Notes on a minibinder for a bacterial helix-turn-helix protein

The target is a helix-turn-helix protein from a bacterium, possibly one domain of a longer chain. Every structure and effect described here is a likely but unverified prediction from a structural model, not a measurement.

Target sequence: MRNICEKFGDNVRKFRSKMKLSQEELAGRCELHRTYISAVERGLRSVSLKNIEILARELKIEIYQLFIFEEEKNDE

Starting binder sequence: MSKEEVLRMIAEKILRKLLENPPSPDQLEKIREEFEEEVEKFIEEYGDPDEEFIEEVKEIADFIFEAFKDN

The predicted pose of the binder on its target:
């Protein structure tokens, strides 16, 4: 079973890709470094509450959507 | 109640409360206790949801509370 940081990171990557943003572009919008975004997406670091809010805002989603972990999808 | 609906409720209750009125460390502990009580009531009300799902919900809550405590 993957840990919560990995599940959260998968969602960040998913929503970033839907918006067609690079890690660098998302990092710039959040005023964060690209390596931070990369580490978050890979589940290598936790995220502060403030940064969770910023990520949701810049990804144009609600915060709770980052916590809906889908393990099996029929199509994408 | 679906997994998504439960997560939406939890995220909205916890995050709204923490973001709108940032608690002191003492108040944070009380909020955590209240959240755990709400999870217990949810389980009693809707029978026995999948125990793995309940653990996942508690992990998400812990993640959110730890993110708030982080410097």
């Amino acid at each position: 079973m993957r840990n919560i940081c990995e599940k959260f990171g998968d969602n960040v990557r998913k929503f970033r890709s839907k918006m067609k943003l690079s890690q660098e572009e998302l990092a710039g919008r959040c005023e964060l470094h690209r390596t931070y975004i990369s580490a978050v997406e890979r589940g290598l670091r936790s995220v502060s509450l403030k940064n969770i809010e910023i990520l949701a805002r810049e990804l144009k989603i609600e915060i709770y959507q980052l916590f809906i972990f889908e393990e099996e999808k029929n199509d994408e | 109640m679906s997994k998504e609906e439960v997560l939406r409720m939890i995220a909205e209750k916890i995050l709204r409360k923490l973001l709108e009125n940032p608690p002191s460390p003492d108040q944070l502990e009380k909020i955590r206790e209240e959240f755990e009580e709400e999870v217990e009531k949810f389980i009693e009300e809707y029978g026995d949801p999948d125990e793995e799902f309940i653990e996942e919900v508690k992990e998400i809550a812990d993640f959110i509370f730890e993110a708030f405590k982080d410097n």

The binder is a 71-residue minibinder that lays its helices 1 and 3 against the target. The target's site is largely greasy: I4, C5, F8, L49, I52, I63, Y64 and F67 sit in helices, with V47, I68 and F69 in loops. Charged residues K7, K50, E53 and E71 lie among them, and S46 and S48 add small polar groups. In the starting model, the binder's helix 1 met L49, E53, I63, Y64 and I68, while its helix 3 met I4, F8, S48, L49, I52, F67 and F69. Each round below mutated the parent sequence, meaning the best design so far.

1. The first round combined two mutations, R to F at position 8 in helix 1 and I to Y at position 60 in helix 3. The pair is predicted to impair binding, so the parent sequence stayed as it was. In the parent, the binder's R8 lay against the target's Y64, and I60 packed against F67 and F69. Neither new aromatic side chain was placed with confidence, so the model offers no dependable replacement contacts. Perhaps the bulkier tyrosine fits poorly where isoleucine sat, but the two mutations were not separated.

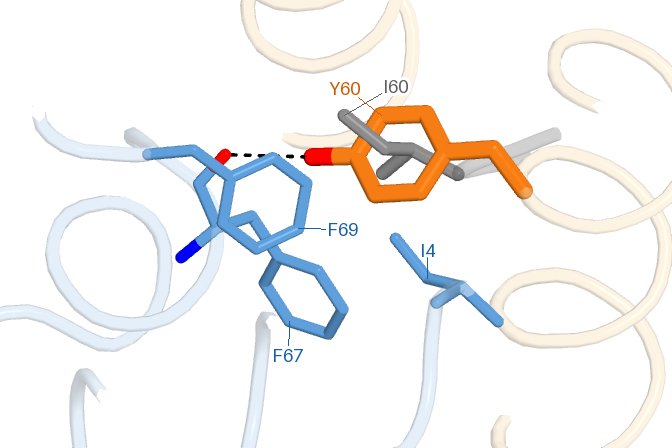
Close-up of I60Y, with the old side chain in gray, the new one in orange and target residues I4, F67 and F69 in blue. These views use one predicted model apiece and draw its polar contacts as dashes; the description keeps to bonds found in a majority of the models.

2. Next came K to R at position 3, near the start of helix 1. This mutation is predicted to be neutral, and it was not carried forward. K3 had only grazed the target's F69, and R3 only grazed E71. Both side chains are long and positively charged, so the swap probably changed little at this edge of the interface.

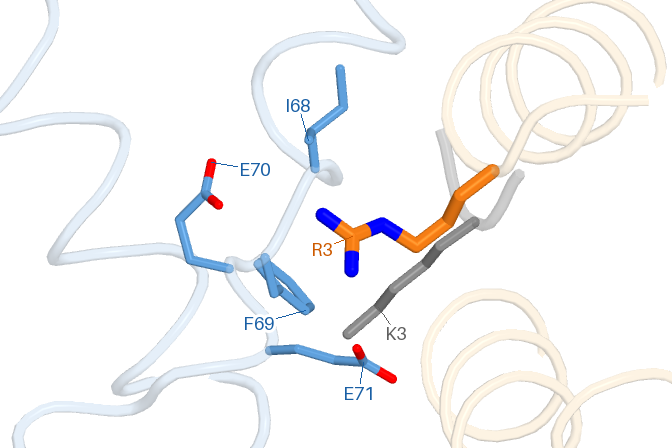
Close-up of K3R, with target residues I68, F69, E70 and E71.

3. The third round changed N to Q at position 71, the binder's last residue, in the loop after helix 3. It is predicted to be beneficial, and Q71 joined the parent sequence. N71 had no lasting contact with the target, whereas the side chain of Q71 formed a hydrogen bond to the backbone of K50. Glutamine carries the same amide group on a longer side chain, which may be what let it reach. The binder's E56 also no longer sat close to the like-charged E71 of the target.

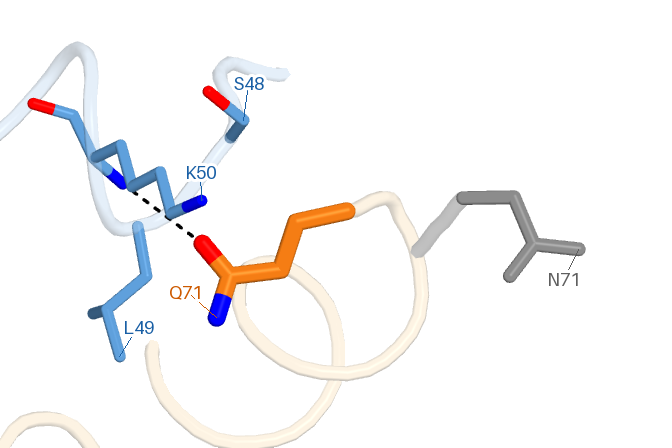
Close-up of N71Q, with target residues S48, L49 and K50.

4. Two mutations were then made together: L to F at position 18 in helix 1, and I to V at position 60 in helix 3. The double mutant ranks worse than the parent sequence and was dropped. L18 had packed against the target's L49, and I60 against F67 and F69. The model was not confident about where either replacement sat. Valine is smaller than isoleucine and may fill the space beside F67 and F69 less well, though L18F could equally be responsible.

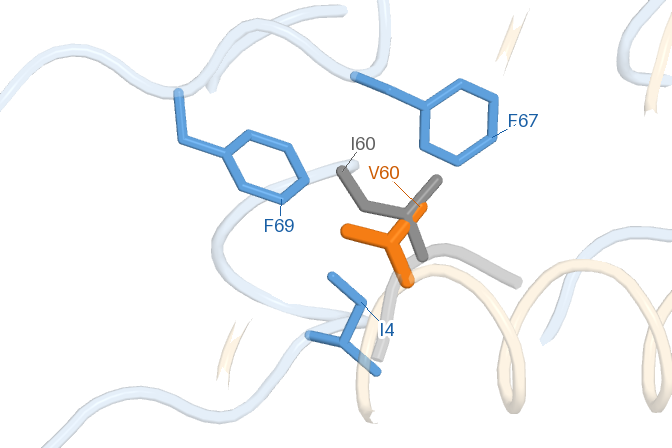
Close-up of I60V, with target residues I4, F67 and F69.

5. This round paired L to F at position 19, in helix 1, with D to M at position 70, at the end of helix 3. Together they are predicted to improve binding, and both entered the parent sequence. F19 kept the contact with the target's L49 but lost the one L19 had made with E53. At position 70, the aspartate had merely brushed S46, while the methionine lay against S46, V47 and S48. Exchanging a charge for a long, greasy side chain plausibly helped there, but the gain belongs to the pair.

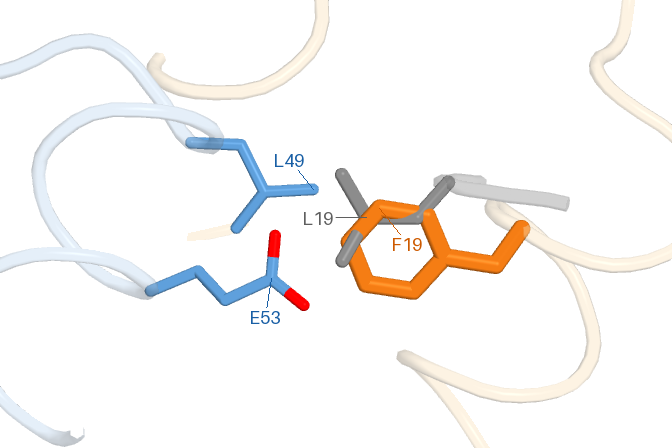
Close-up of L19F, with target residues L49 and E53.

6. Helix 1 received L to V at position 15 and helix 3 received E to D at position 59. The combination is computed to be strongly unfavorable, and the parent sequence was kept. V15 still packed against the target's I63, as L15 had, and D59 touched I4 as lightly as E59 did. The hydrogen bond from Q71 to the backbone of K50 disappeared, although position 71 was not mutated. Losing that bond may have contributed, but the contacts do not fully explain so large a drop.

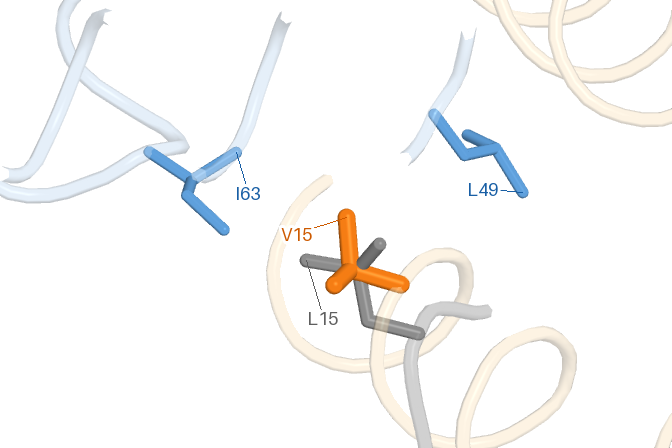
Close-up of L15V, with target residues L49 and I63.

7. Two helix 3 positions changed at once, E to D at 56 and A to G at 67. The pair is predicted to be highly deleterious, and neither mutation was kept. D56 gained a salt bridge with the target's K7, where E56 had only skimmed F69, and the binder's F63 picked up a contact with S46. G67 kept the backbone-to-backbone hydrogen bond with L49 but lost the side-chain packing on S48 and L49. Glycine has no side chain to fill that space, a possible reason for the loss, although this round cannot separate it from E56D.

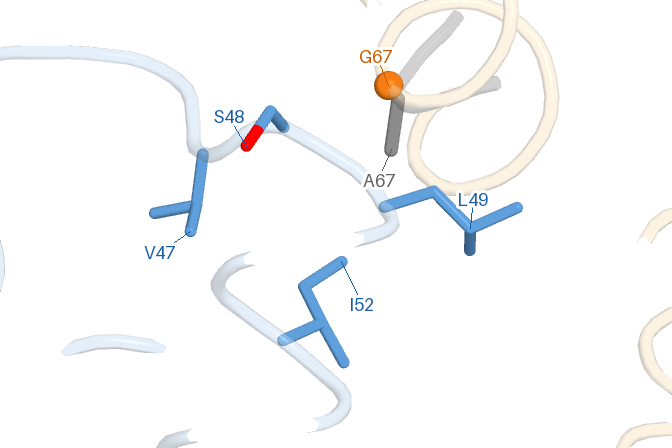
Close-up of A67G, with target residues V47, S48, L49 and I52.

8. At position 71, Q was replaced by W. The mutation is predicted to impair binding severely, so Q71 remained. Its side chain had been hydrogen-bonded to the backbone of the target's K50, and the tryptophan had no confidently modelled position. Tryptophan is much bulkier and lacks glutamine's amide, so it probably could not stand in for that bond.

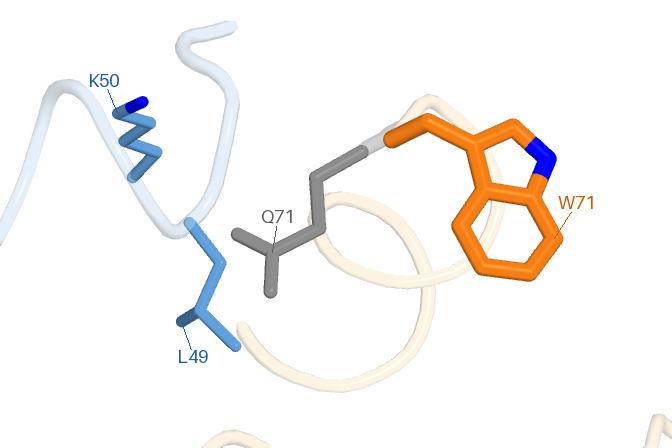
Close-up of Q71W, with target residues L49 and K50.

9. Position 67 in helix 3 was mutated alone, from A to I. This, too, ranks far worse than the parent sequence, which was retained. A67 had packed on the target's S48 and L49 and shared a backbone hydrogen bond with L49. I67 merely brushed V47 and I52, and the whole binder shifted. Contacts elsewhere were lost as well: E4 with I68, F63 with C5, and M70 with V47. The extra bulk of isoleucine probably pushed the helix away from a tight spot.

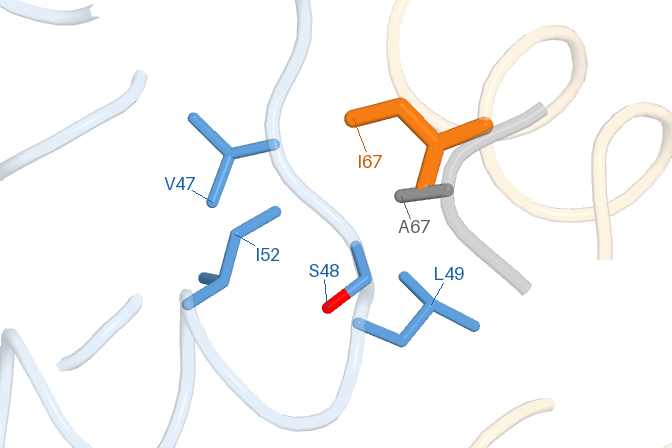
Close-up of A67I, with target residues V47, S48, L49 and I52.

10. Serine was placed at two positions, E to S at 4 in helix 1 and F to S at 63 in helix 3. The double mutant is computed to be highly unfavorable and was set aside. E4 had packed on the target's I68, while F63 sat among I4, C5, F8, I52 and F67. Neither serine was placed with confidence. A small polar side chain is a poor substitute for a phenylalanine in such greasy surroundings, which likely accounts for some of the damage, though E4S was never tested apart from it.

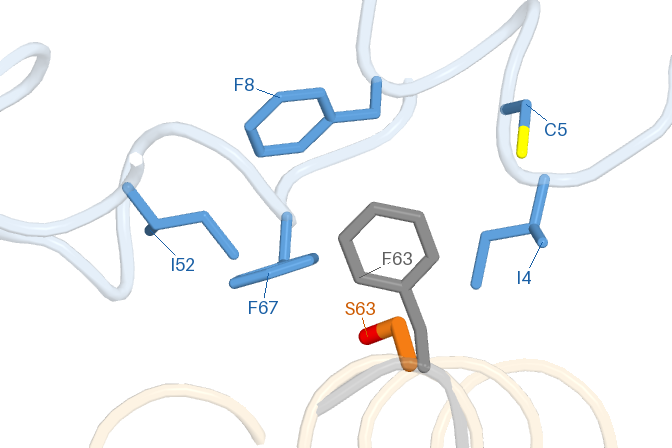
Close-up of F63S, laid onto the earlier design's pose, with target residues I4, C5, F8, I52 and F67.

11. E to D at position 56, seen earlier beside A67G, was now tried by itself. Alone it is predicted to be deleterious, though less severely than the earlier pair, and the parent sequence did not change. E56 had touched the target's F69 lightly; D56 had no lasting contact, and the salt bridge with K7 seen in the pair did not appear. Nearby, E59 gained packing on I4. Aspartate has the same charge on a shorter side chain, so reduced reach is a reasonable explanation.

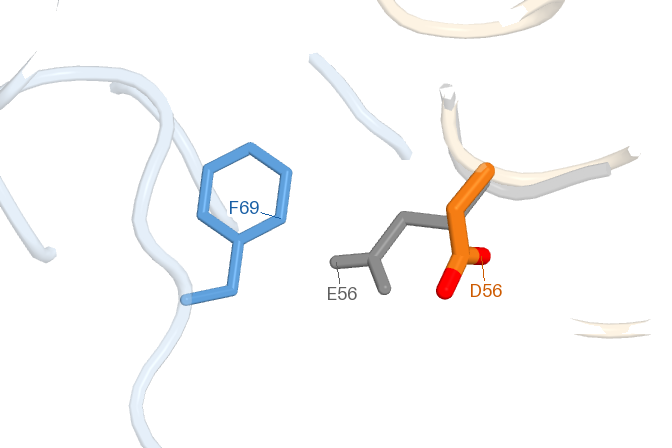
Close-up of E56D, with target residue F69.

12. Neighboring residues in helix 1 were mutated together, V to I at position 6 and L to V at position 7. The pair is predicted to be strongly beneficial, and both mutations joined the parent sequence. Position 6 had no lasting contact with the target before or after. At position 7, leucine had only skimmed Y64, F67 and I68, whereas valine packed on F67 and I68. The smaller side chain may settle better against those two residues, but the share owed to V6I is unknown.

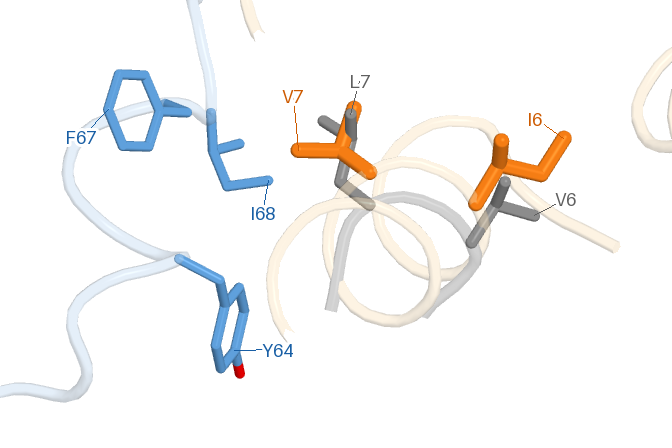
Close-up of L7V and V6I, with target residues Y64, F67 and I68.

13. Helix 1 then took R to K at position 8 and F to N at position 19. Together these are predicted to be neutral, and the parent sequence kept R8 and F19. K8 packed on the target's Y64 just as R8 had, preserving the positive charge. F19 had packed on L49 and E53, while N19 only grazed E53. That lost contact carried no visible net cost, which suggests that position 19 tolerates change, unless R8K offset a penalty.

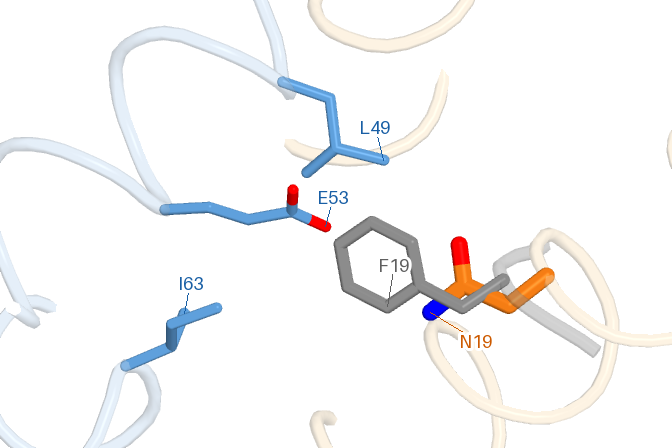
Close-up of F19N, with target residues L49, E53 and I63.

14. This round joined E to W at position 4 in helix 1 with I to M at position 64 in helix 3. The combination ranks far worse, so neither was adopted. W4 still packed on the target's I68 and M64 still packed on F67. E56 even gained a salt bridge with K7, while L15 lost its packing on L49. That lost contact may matter, but the changes seem too small to explain the size of the fall.

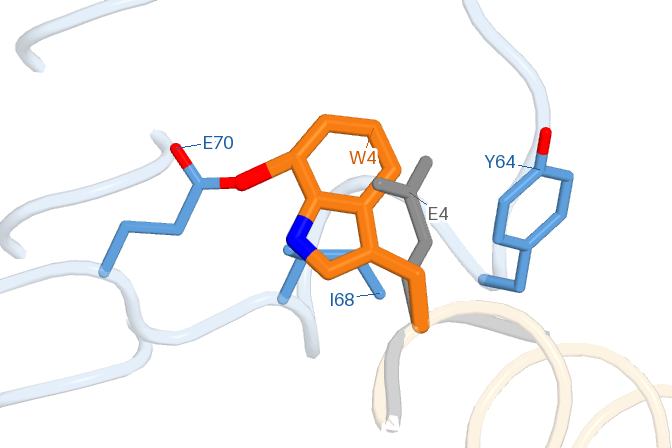
Close-up of E4W, with target residues Y64, I68 and E70.

15. Position 56 in helix 3 was mutated again, this time from E to V. The mutation is predicted to impair binding, and E56 was retained. The glutamate had packed on the target's F69, which valine barely reached. Valine is shorter as well as uncharged, so reduced reach may again be the reason, as it could be for aspartate.

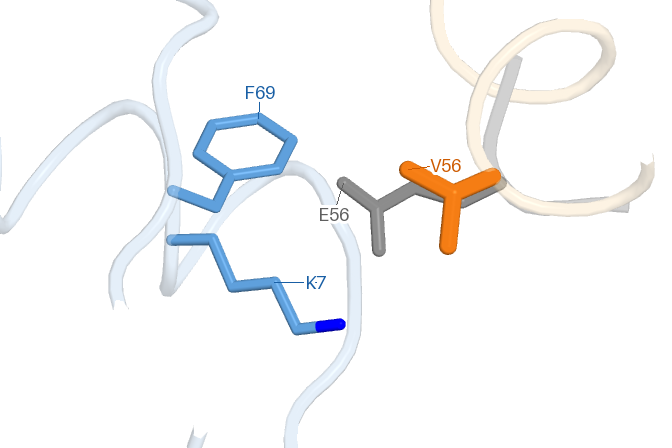
Close-up of E56V, with target residues K7 and F69.

16. Two arginines were introduced side by side in helix 1, A to R at position 11 and E to R at position 12. They are computed to be very unfavorable together, and the parent sequence stood. A11 had packed on the target's Y64, and E12 had brushed the same residue. Neither arginine had a confident placement. Large charged side chains probably crowd a surface that a small alanine had fitted, but the two effects cannot be divided.

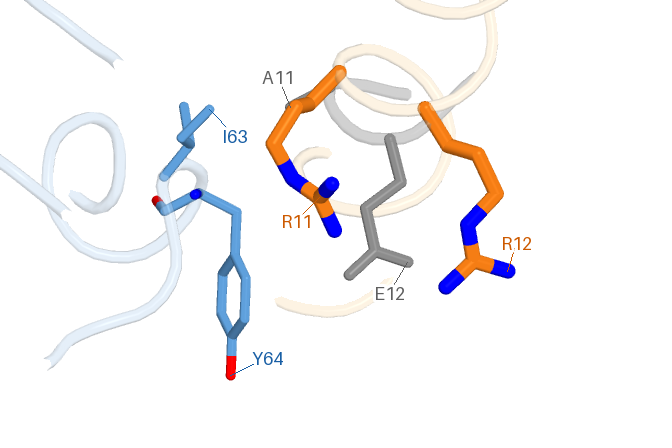
Close-up of A11R and E12R, with target residues I63 and Y64.

17. S to N at position 2, in the loop before helix 1, was combined with A to V at position 11. The result is predicted to be neutral, and neither mutation was taken up. Position 2 lacked a lasting target contact in both versions, and V11 packed on Y64 as A11 had. A modest greasy side chain at position 11 therefore appears to be tolerated.

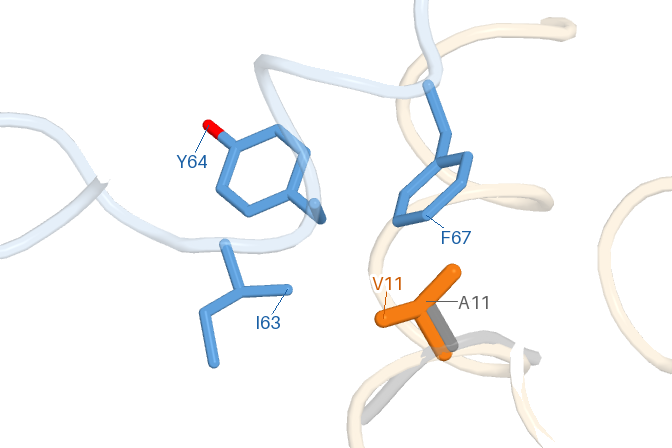
Close-up of A11V, with target residues I63, Y64 and F67.

18. E to D at position 4 in helix 1 was paired with I to V at position 64 in helix 3. Despite being conservative, the pair is predicted to be strongly deleterious, and the parent sequence was left unchanged. D4 still packed on the target's I68, and V64 still packed on F67. Both new side chains are slightly smaller, which may loosen the fit, but the listed contacts do not show why the effect was so large.

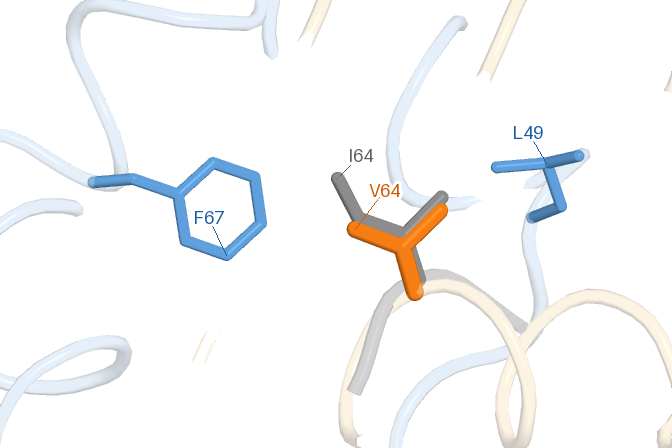
Close-up of I64V, with target residues L49 and F67.

The overall best design is therefore the starting sequence with V6I, L7V, L19F, D70M and N71Q. It is predicted to rank far better than the start, with a confidently modelled interface.

Final binder sequence: MSKEEIVRMIAEKILRKLFENPPSPDQLEKIREEFEEEVEKFIEEYGDPDEEFIEEVKEIADFIFEAFKMQ

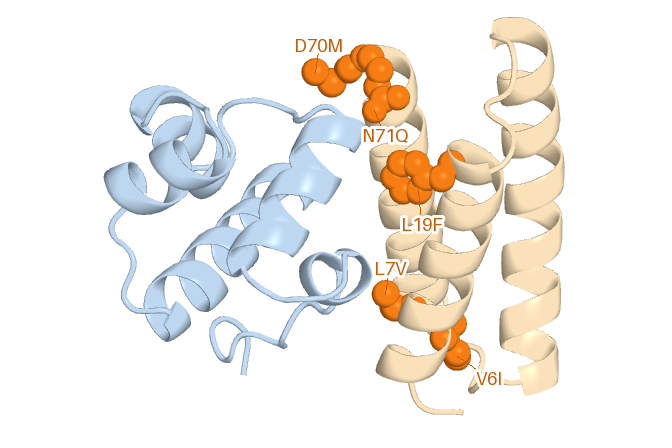
The whole final complex, with the target in pale blue, the binder in pale orange and the side chains that differ from the start as orange spheres.

The predictions favor a binder that covers the target's greasy surface with two helices. In helix 3, F63 sits among I4, C5, F8, I52 and F67, and a large greasy side chain looks right there; serine, tested alongside E4S, did badly. I60 and I64 pack near F67, and every replacement tried at either position ranked worse, though always with a partner mutation. A67 has the clearest size limit: isoleucine alone was strongly unfavorable, and glycine failed when combined with E56D. E56 should stay long enough to reach F69, since aspartate and valine each ranked worse alone.

In helix 1, the predictions favor valine at position 7 against F67 and I68, with isoleucine at 6 as its untested partner. Position 11 beside Y64 suits a small or modest greasy side chain, and a large charged one is best avoided. Position 8 seems to accept either positive residue. L15 and L18 pack on L49, with L15 also meeting I63, and are safest kept, although their replacements were tested only in pairs. E4 is also best left alone, with the same doubt. Position 19 looks permissive.

At the end of the binder, glutamine at 71 is well supported: it improved on asparagine through a side-chain hydrogen bond to the backbone of K50, and tryptophan in its place was strongly unfavorable. Methionine at 70 offers greasy cover for S46, V47 and S48, but its benefit was seen only together with L19F.